The target was a sigma factor from an unclassified Paenibacillus, possibly a single domain of it: MNEMDIKPWLIRMSQGDEEAFRAVYDLTRDQAYGLIYYLAPNKQEVPDIMSEVYIELIKSLDNYEQGQKFSSWFNGLIIRQVRNWKRKSWLAKESYAGKGEGSIFRTASFGVGRSSIPPE

The starting design was a 74-residue minibinder: MRRRRRPFTRRDRRLRRALLRRLYRTRERFMRRAARNGSKRAARLALAVAYIEDELRAGEDVDFALSLFRRVLA

Modelled complex:
Amino acid sequence: MNEMDIKPWLIRMSQGDEEAFRAVYDLTRDQAYGLIYYLAPNKQEVPDIMSEVYIELIKSLDNYEQGQKFSSWFNGLIIRQVRNWKRKSWLAKESYAGKGEGSIFRTASFGVGRSSIPPE
Amino acid sequence: MRRRRRPFTRRDRRLRRALLRRLYRTRERFMRRAARNGSKRAARLALAVAYIEDELRAGEDVDFALSLFRRVLA
Repeated sequence: MNEMDIKPWLIRMSQGDEEAFRAVYDLTRDQAYGLIYYLAPNKQEVPDIMSEVYIELIKSLDNYEQGQKFSSWFNGLIIRQVRNWKRKSWLAKESYAGKGEGSIFRTASFGVGRSSIPPE
Repeated sequence: MRRRRRPFTRRDRRLRRALLRRLYRTRERFMRRAARNGSKRAARLALAVAYIEDELRAGEDVDFALSLFRRVLA
């Protein structure tokens, strides 16, 4: 991602400009996809996590300070969204595992077979 | 990019249209607020709703689109 290319678009996007959002999306989608794919517990969920990331980007853009590298700030946002997604998935599996006592589930109902990414 | 590959049921199509109408009305309210008082936040919320409309038209699941909408309104 070229930090010089994205900053004018971020200013316009913060004002609700749809063209600017498309430009930011195009400039950032590979970074977002790659990091989400690496971190995601289920690769089929990557498109949905992408959607949550961009909703949060739009909502929280006021928290971005222009003195920061956007790529670094955006990585932090992505990591938080994946953590939130994992926590929701964990809670859902915990509920099913509790209902299915004595089932084929392993001792750790959520974290087994998933990436070992620490929560932030 | 489309998230679903199979045809929608008649009920699913009805729910999608109903959600699209509500998204449209909500986006209009945010746009009017932004125009009235210069609110950048209202303008960004309208942008977020427009994004959900696009995702839904591209085949996003209705329940997930609704969850995104609730995030916008939170």

Let's begin with the site. On a mostly helical face, the target offered a hydrophobic patch of Phe21, Tyr54, Ile55 and Ile58, bordered by the acidic Glu18, Asp48, Glu52, Glu56 and Asp62. The binder met it mainly with its second and third helices. Every structure and outcome you'll meet here was computed, by predicting the complex and assessing its interface, and none was measured.

## Step 1: A48M and F64V

The binder's Ala48, in helix 2, rested on target Ile58, while Phe64, in helix 3, lay against target Asp48, Ser51, Glu52 and Trp85. With A48M and F64V, predicted binding came out far weaker than for the starting design. No reliable complex emerged. Methionine may have crowded the interface, or valine left a gap.

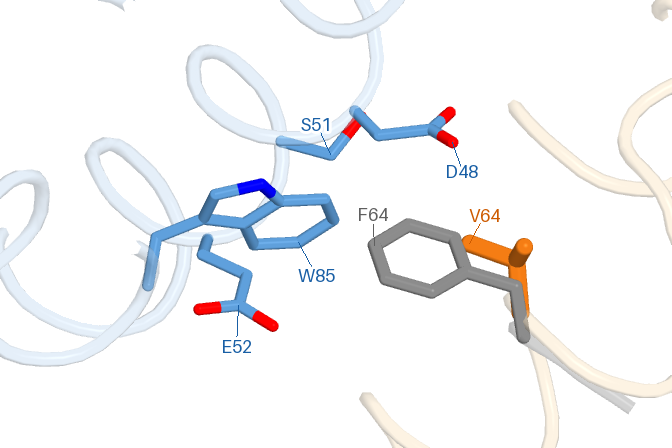
F64V overlaid on the earlier pose, with the old side chain gray, the new one orange, and target Asp48, Ser51, Glu52 and Trp85 blue. Throughout, dashed lines are the polar contacts of just the one model drawn; the text goes by what most predictions agree on, which may be fewer bonds.

## Step 2: R44E and A74G

Arg44, in the binder's second helix, touched target Ser14, hydrogen-bonded to the Ile58 backbone and formed a salt bridge with Asp62. The binder's terminal Ala74 grazed target Lys59. Once R44E and A74G were introduced, the modelled interaction weakened sharply. The binder could not be placed with confidence, plausibly because glutamate would repel Asp62.

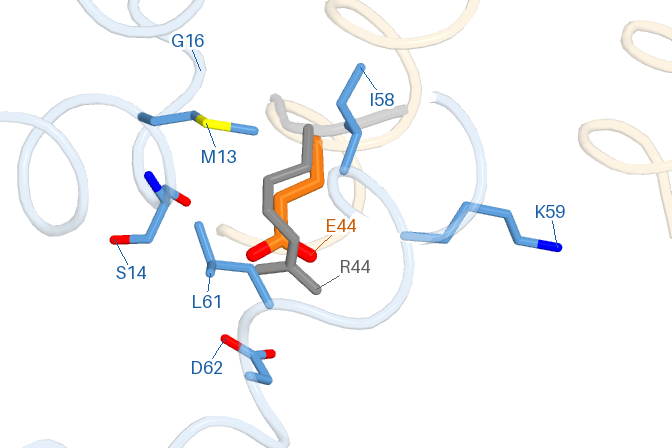
R44E superimposed on the earlier pose, near target Ser14, Ile58 and Asp62.

## Step 3: L45F and R71F

Binder Leu45, in helix 2, only brushed target Lys59. Arg71, in helix 3, paired with target Glu52 and Glu56, leaned on Ile55 and hydrogen-bonded to Gln81. Following L45F and R71F, the binder was expected to bind far less tightly. Its position became uncertain. Phenylalanine cannot form salt bridges, a likely cost, though added bulk at position 45 may also have mattered.

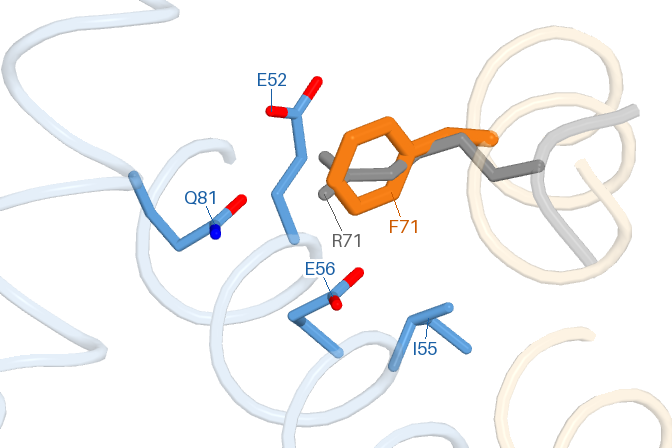
R71F overlaid on the earlier pose, with target Glu52, Ile55, Glu56 and Gln81.

## Step 4: E60G and A74L

The binder's loop residue Glu60 sat near the like-charged target Asp48, and Ala74 just reached target Lys59. E60G and A74L in the binder: by prediction, likely a much poorer binder than the starting design. There was no dependable pose to explain why. Removing a repulsion might have helped, but perhaps glycine loosened the loop or leucine fitted badly.

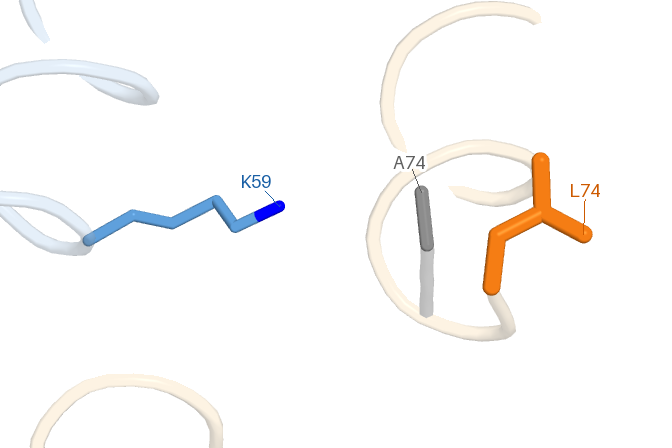
A74L placed on the earlier pose, beside target Lys59.

## Step 5: R4F and Y51F

Arg4, in the binder's N-terminal loop, had no lasting target contact. Tyr51, in helix 2, nestled among target Phe21, Ser51, Tyr54 and Ile55. In silico, the affinity of the R4F and Y51F variant improved greatly over the starting design, making it the best design so far. Both substitutions were carried forward.

Phe51 kept the same neighbours, Phe4 found no regular partner, and binder Met1 now settled against target Tyr25, Met50 and Ser51. Burying a hydroxyl without a good partner is costly, so phenylalanine may have suited this greasy patch better, although neither substitution was tested alone.

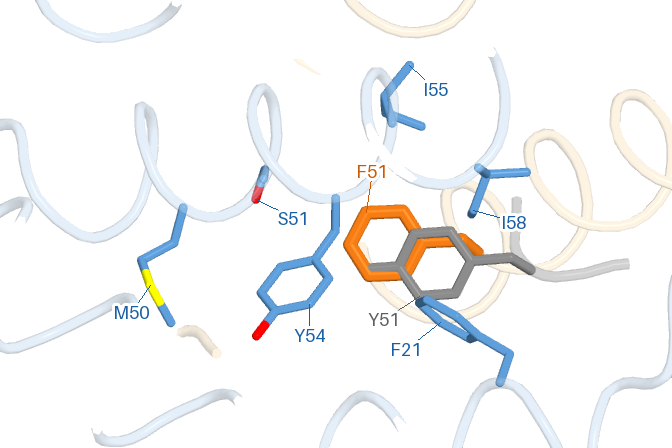
Y51F among target Phe21, Ser51, Tyr54 and Ile55.

## Step 6: R6E and L68S

The binder's loop residue Arg6 made no consistent contact, whereas Leu68, in helix 3, lay across target Ser51 and Glu52. With R6E and L68S, computed binding came out far weaker than for the best design so far. No trustworthy arrangement was found. Serine may have been too small to cover that surface, and glutamate added negative charge against an acidic site.

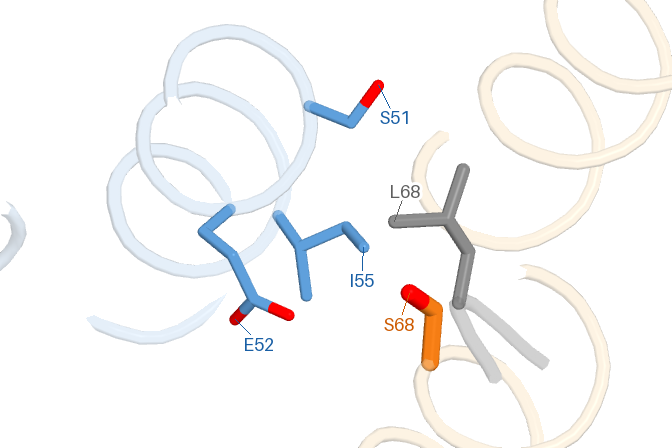
L68S beside target Ser51, Glu52 and Ile55.

## Step 7: L47K and F51Y

In the binder's second helix, Leu47 touched target Gly16, Glu18, Phe21 and Ile58, and Phe51 occupied the adjoining hydrophobic patch. Once L47K and F51Y were introduced, the predicted interaction weakened greatly, leaving no convincing pose. Placing a charge against nonpolar side chains and restoring the hydroxyl could both have contributed.

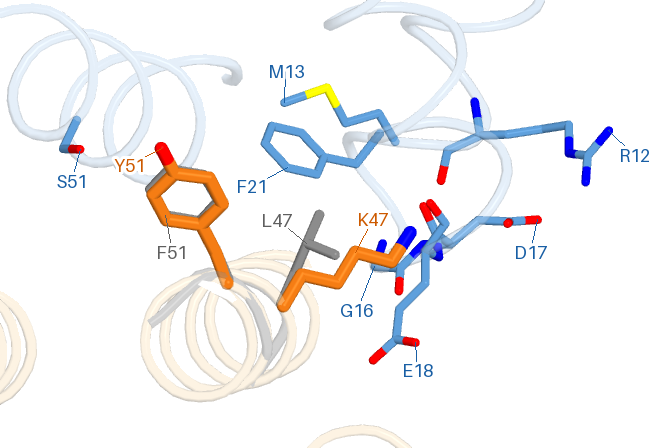
L47K and F51Y overlaid on the earlier pose, near target Gly16, Glu18, Phe21 and Ser51.

## Step 8: R44I and D61Q

By now, binder Arg44 hydrogen-bonded to the target backbone at Ile58 and Lys59 while still pairing with Asp62. The binder's loop residue Asp61 had no regular partner. Following R44I and D61Q, the binder was predicted to hold the target much less tightly. Its placement was unresolved, perhaps because isoleucine could supply neither arginine's charge nor its hydrogen bonds.

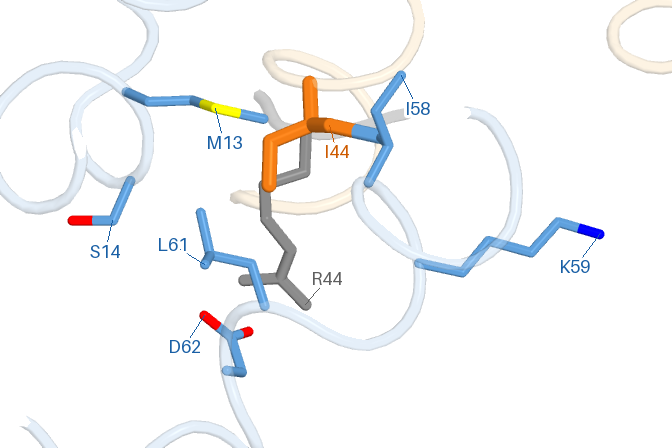
R44I near target Ser14, Ile58, Lys59 and Asp62.

## Step 9: R3W and A48V

In the best design so far, loop residue Arg3 had no stable contact, and Ala48 sat against target Ile58. R3W and A48V in the binder: as modelled, likely a far poorer binder. It adopted a different pose, with Trp3 on target Tyr33 and Val48 on target Phe21 and Ile58. Notice that new contacts need not mean a better fit; either larger side chain might have displaced the binder.

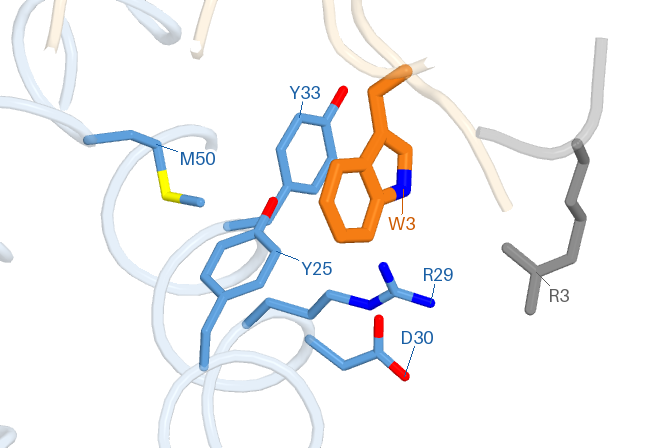
R3W with the old binder laid onto the new pose, near target Tyr25, Tyr33 and Met50.

## Step 10: R2Y and L68D

The binder's loop residue Arg2 formed a salt bridge with target Asp48, and Leu68 covered target Ser51 and Glu52. In silico, the affinity of the R2Y and L68D variant declined steeply relative to the best design so far. Tyr2 held no steady contact, and Asp68 touched target Ile55 but sat near Glu52. The pose shifted, and binder Arg71 lost its hydrogen bond to target Gln81. An attraction lost and a repulsion gained probably both hurt.

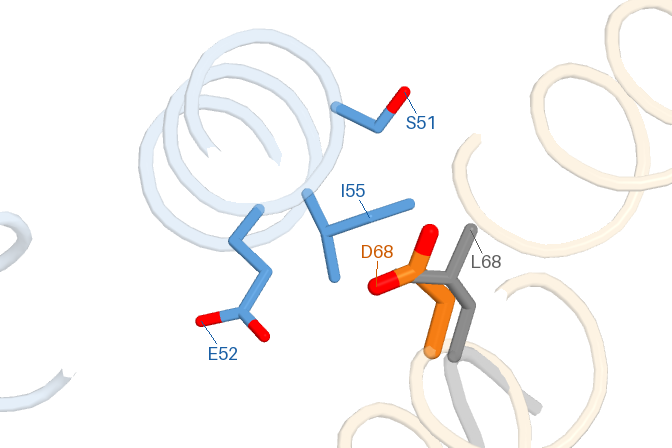
L68D alongside target Ser51, Glu52 and Ile55.

## Step 11: R2Q and F51K

Binder Arg2 paired with target Asp48, and Phe51 lay among target Phe21, Ser51, Tyr54 and Ile55. With R2Q and F51K, predicted binding came out much weaker than for the best design so far. The complex was too uncertain to read. Presumably lysine suited the hydrophobic patch poorly, while glutamine could not keep the salt bridge.

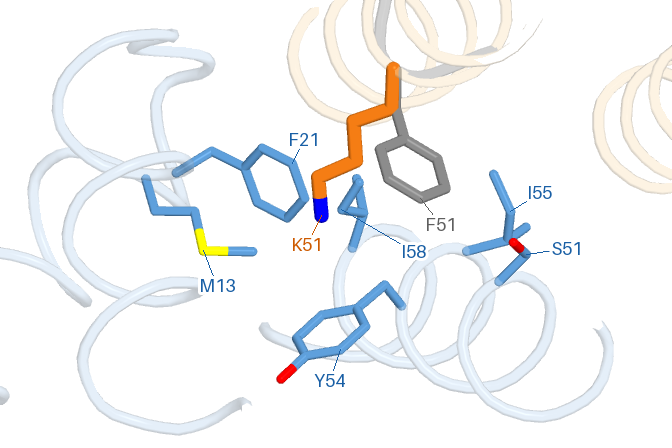
F51K superimposed on the earlier pose, among target Phe21, Tyr54, Ile55 and Ile58.

## Step 12: A48L and E60D

Binder Ala48 met target Ile58, and Glu60 remained close to target Asp48. Once A48L and E60D were introduced, the computed interaction weakened severely, and no reliable pose remained. Aspartate preserved the charge, so crowding by leucine seemed the likelier cause, though it was not isolated.

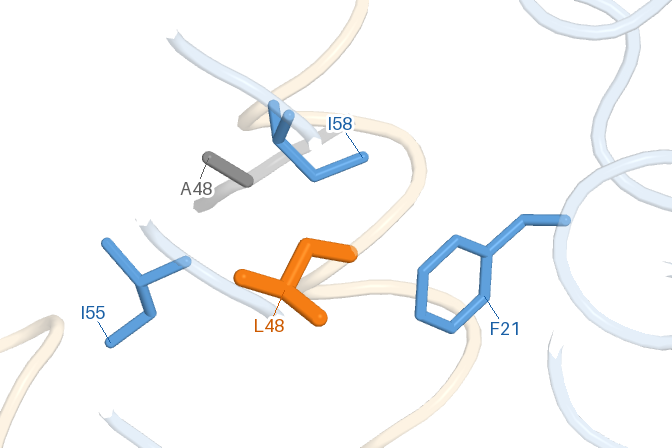
A48L facing target Phe21, Ile55 and Ile58.

## Step 13: R6Q and L68N

The binder's Arg6 had no fixed partner, and Leu68 rested on target Ser51 and Glu52. Following R6Q and L68N, the binder was expected to bind less tightly. Asn68 touched target Ile55 instead, while binder Val72 lost Ile55 and Met1 lost target Ser51. A polar side chain here may have disturbed the packing along helix 3.

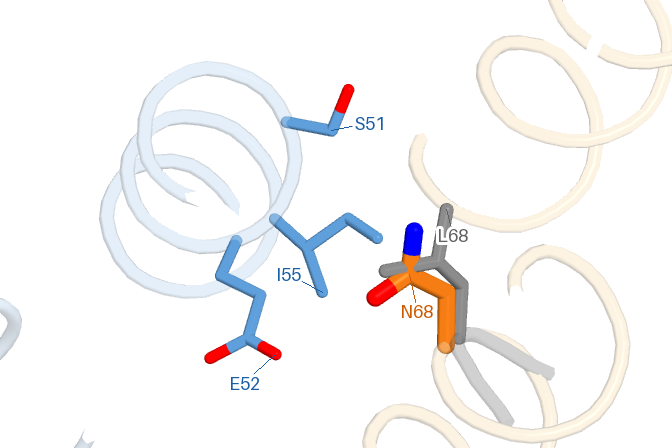
L68N next to target Ser51, Glu52 and Ile55.

## Step 14: F4W and R44H

Binder Phe4 lacked a lasting contact, while Arg44 engaged target Ser14, Ile58, Lys59 and Asp62. F4W and R44H in the binder: by prediction, likely far poorer than the best design so far. Trp4 found no partner either, and His44 held only Ser14, through packing and a hydrogen bond to its backbone. The pose moved and binder Met1 came away. Histidine, shorter and mostly neutral, probably could not stand in for arginine opposite Asp62.

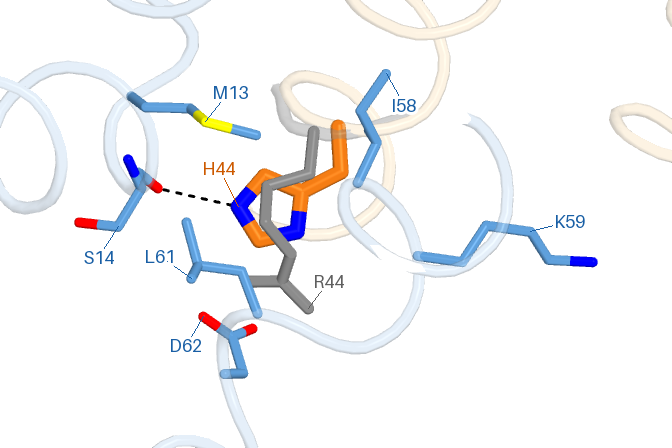
R44H with target Ser14, Ile58, Lys59 and Asp62.

## Step 15: K40R and L68N

Lys40, in the binder's second helix, skimmed target Ser14 and Gln15, and Leu68 lay on target Ser51 and Glu52. In silico, the affinity of the K40R and L68N variant declined relative to the best design so far. Arg40 stayed just as peripheral, and Asn68 again went to target Ile55. As the pose shifted, binder Arg71 lost its salt bridge to Glu52. Seeing L68N fare this way with different companions suggested that losing leucine was the problem.

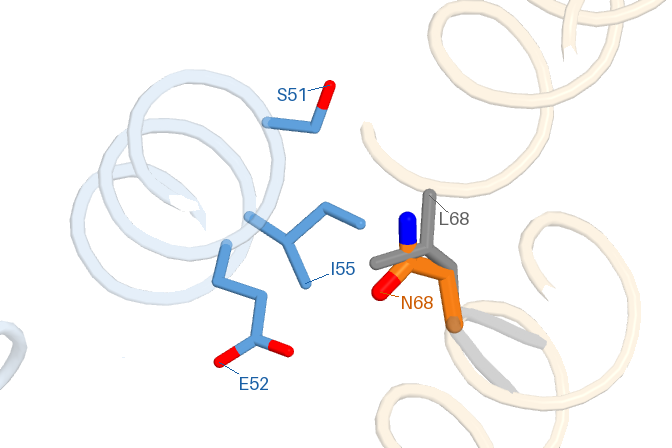
L68N with the old binder laid onto the new pose, beside target Ser51, Glu52 and Ile55.

## Step 16: R6E and R44T

Binder Arg6 had no regular contact, whereas Arg44 reached target Ser14, Asp62 and the backbone of Ile58 and Lys59. With R6E and R44T, modelled binding came out weaker than for the best design so far. Glu6 stayed unengaged, Thr44 touched only Ser14, and binder Met1 lost its packing. Threonine apparently lacked the necessary reach and charge.

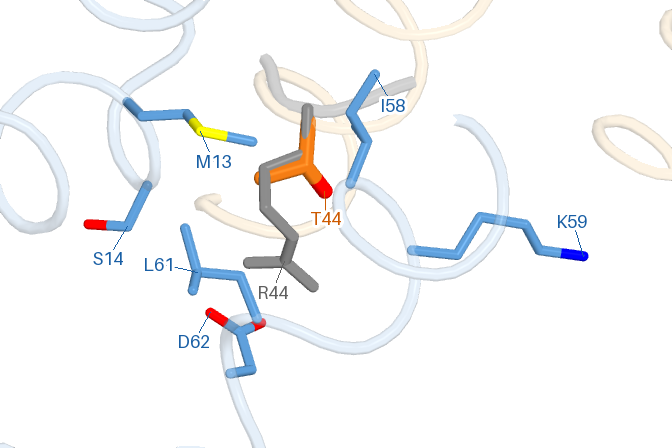
R44T near target Ser14, Ile58, Lys59 and Asp62.

## Step 17: K40P and L66Q

Binder Lys40 lightly touched target Ser14 and Gln15, and Leu66, in helix 3, had no consistent target contact. Once K40P and L66Q were introduced, the predicted interaction strengthened, and this became the best design so far.

Pro40 merely grazed Ser14, and Gln66 stayed out of the interface. Binder Arg44 gained a hydrogen bond to the Ser14 backbone, while Met1 let go of target Tyr25, Met50 and Ser51. Proline may have steadied the beginning of helix 2, but the contacts did not reveal which substitution helped.

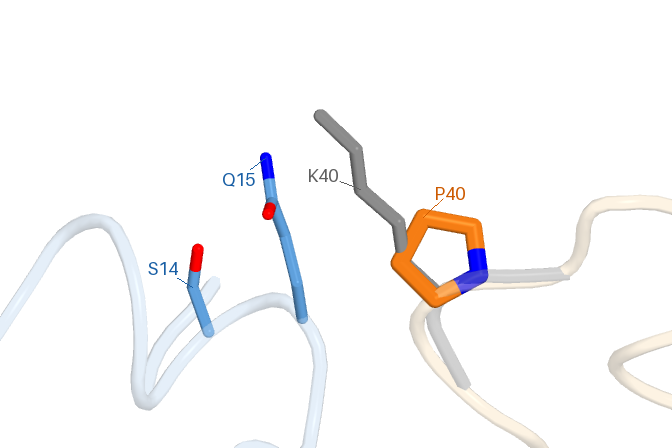
K40P beside target Ser14 and Gln15.

## Step 18: R2A and A65L

Binder Arg2 still paired with target Asp48, and Ala65, in helix 3, had no stable target contact. Following R2A and A65L, the binder was predicted to bind less tightly. Neither new residue engaged the target. In a shifted pose, binder Arg27 gained a salt bridge to target Glu18, but Phe51 lost target Tyr54 and Leu68 lost target Ser51. Arg2 may have helped hold the binder in register.

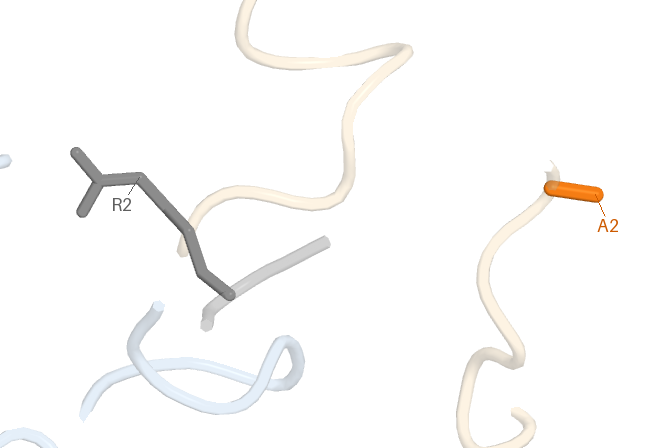
R2A with the old binder laid onto the new pose, and no target residue near enough to draw.

## What this target wanted

The best design overall came from step 17 and carried R4F, K40P, Y51F and L66Q: MRRFRRPFTRRDRRLRRALLRRLYRTRERFMRRAARNGSPRAARLALAVAFIEDELRAGEDVDFAQSLFRRVLA

Its predicted binding was far better than the starting design's, and its interface was modelled with confidence.

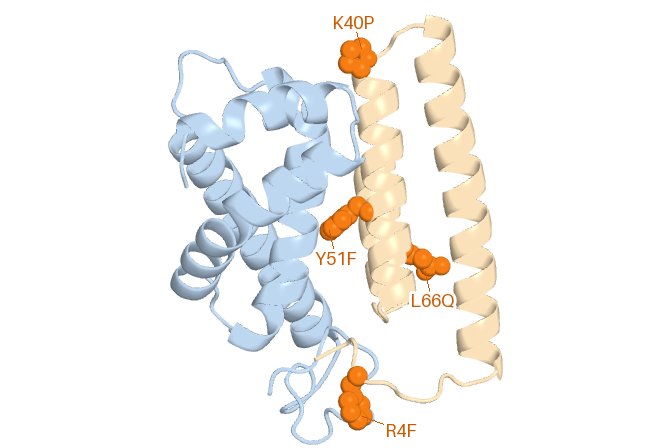
The final complex, with the target pale blue, the binder pale orange, and side chains that differ from the start as orange spheres.

So what should you take away? Substitutions came in pairs, so each lesson about a single position is an inference. The predictions favored a hydrophobic centre on the binder's second helix: Leu47, a small Ala48 and Phe51, together covering target Phe21, Tyr54, Ile55 and Ile58. Binder Ile52 and Val72 also met Ile55 but were never varied. On helix 3, the large nonpolar Phe64 and Leu68 were favored over target Ser51 and Glu52.

Around that centre, the predictions favored long, positive side chains reaching the target's acids: Arg2 to Asp48, Arg44 to Asp62, and Arg71 to Glu52 and Glu56. They disfavored variants that replaced those arginines, enlarged binder position 48, shrank position 64, or put polar or charged groups at 47, 51 or 68. By prediction, this target wanted a snug nonpolar core with arginines around its rim.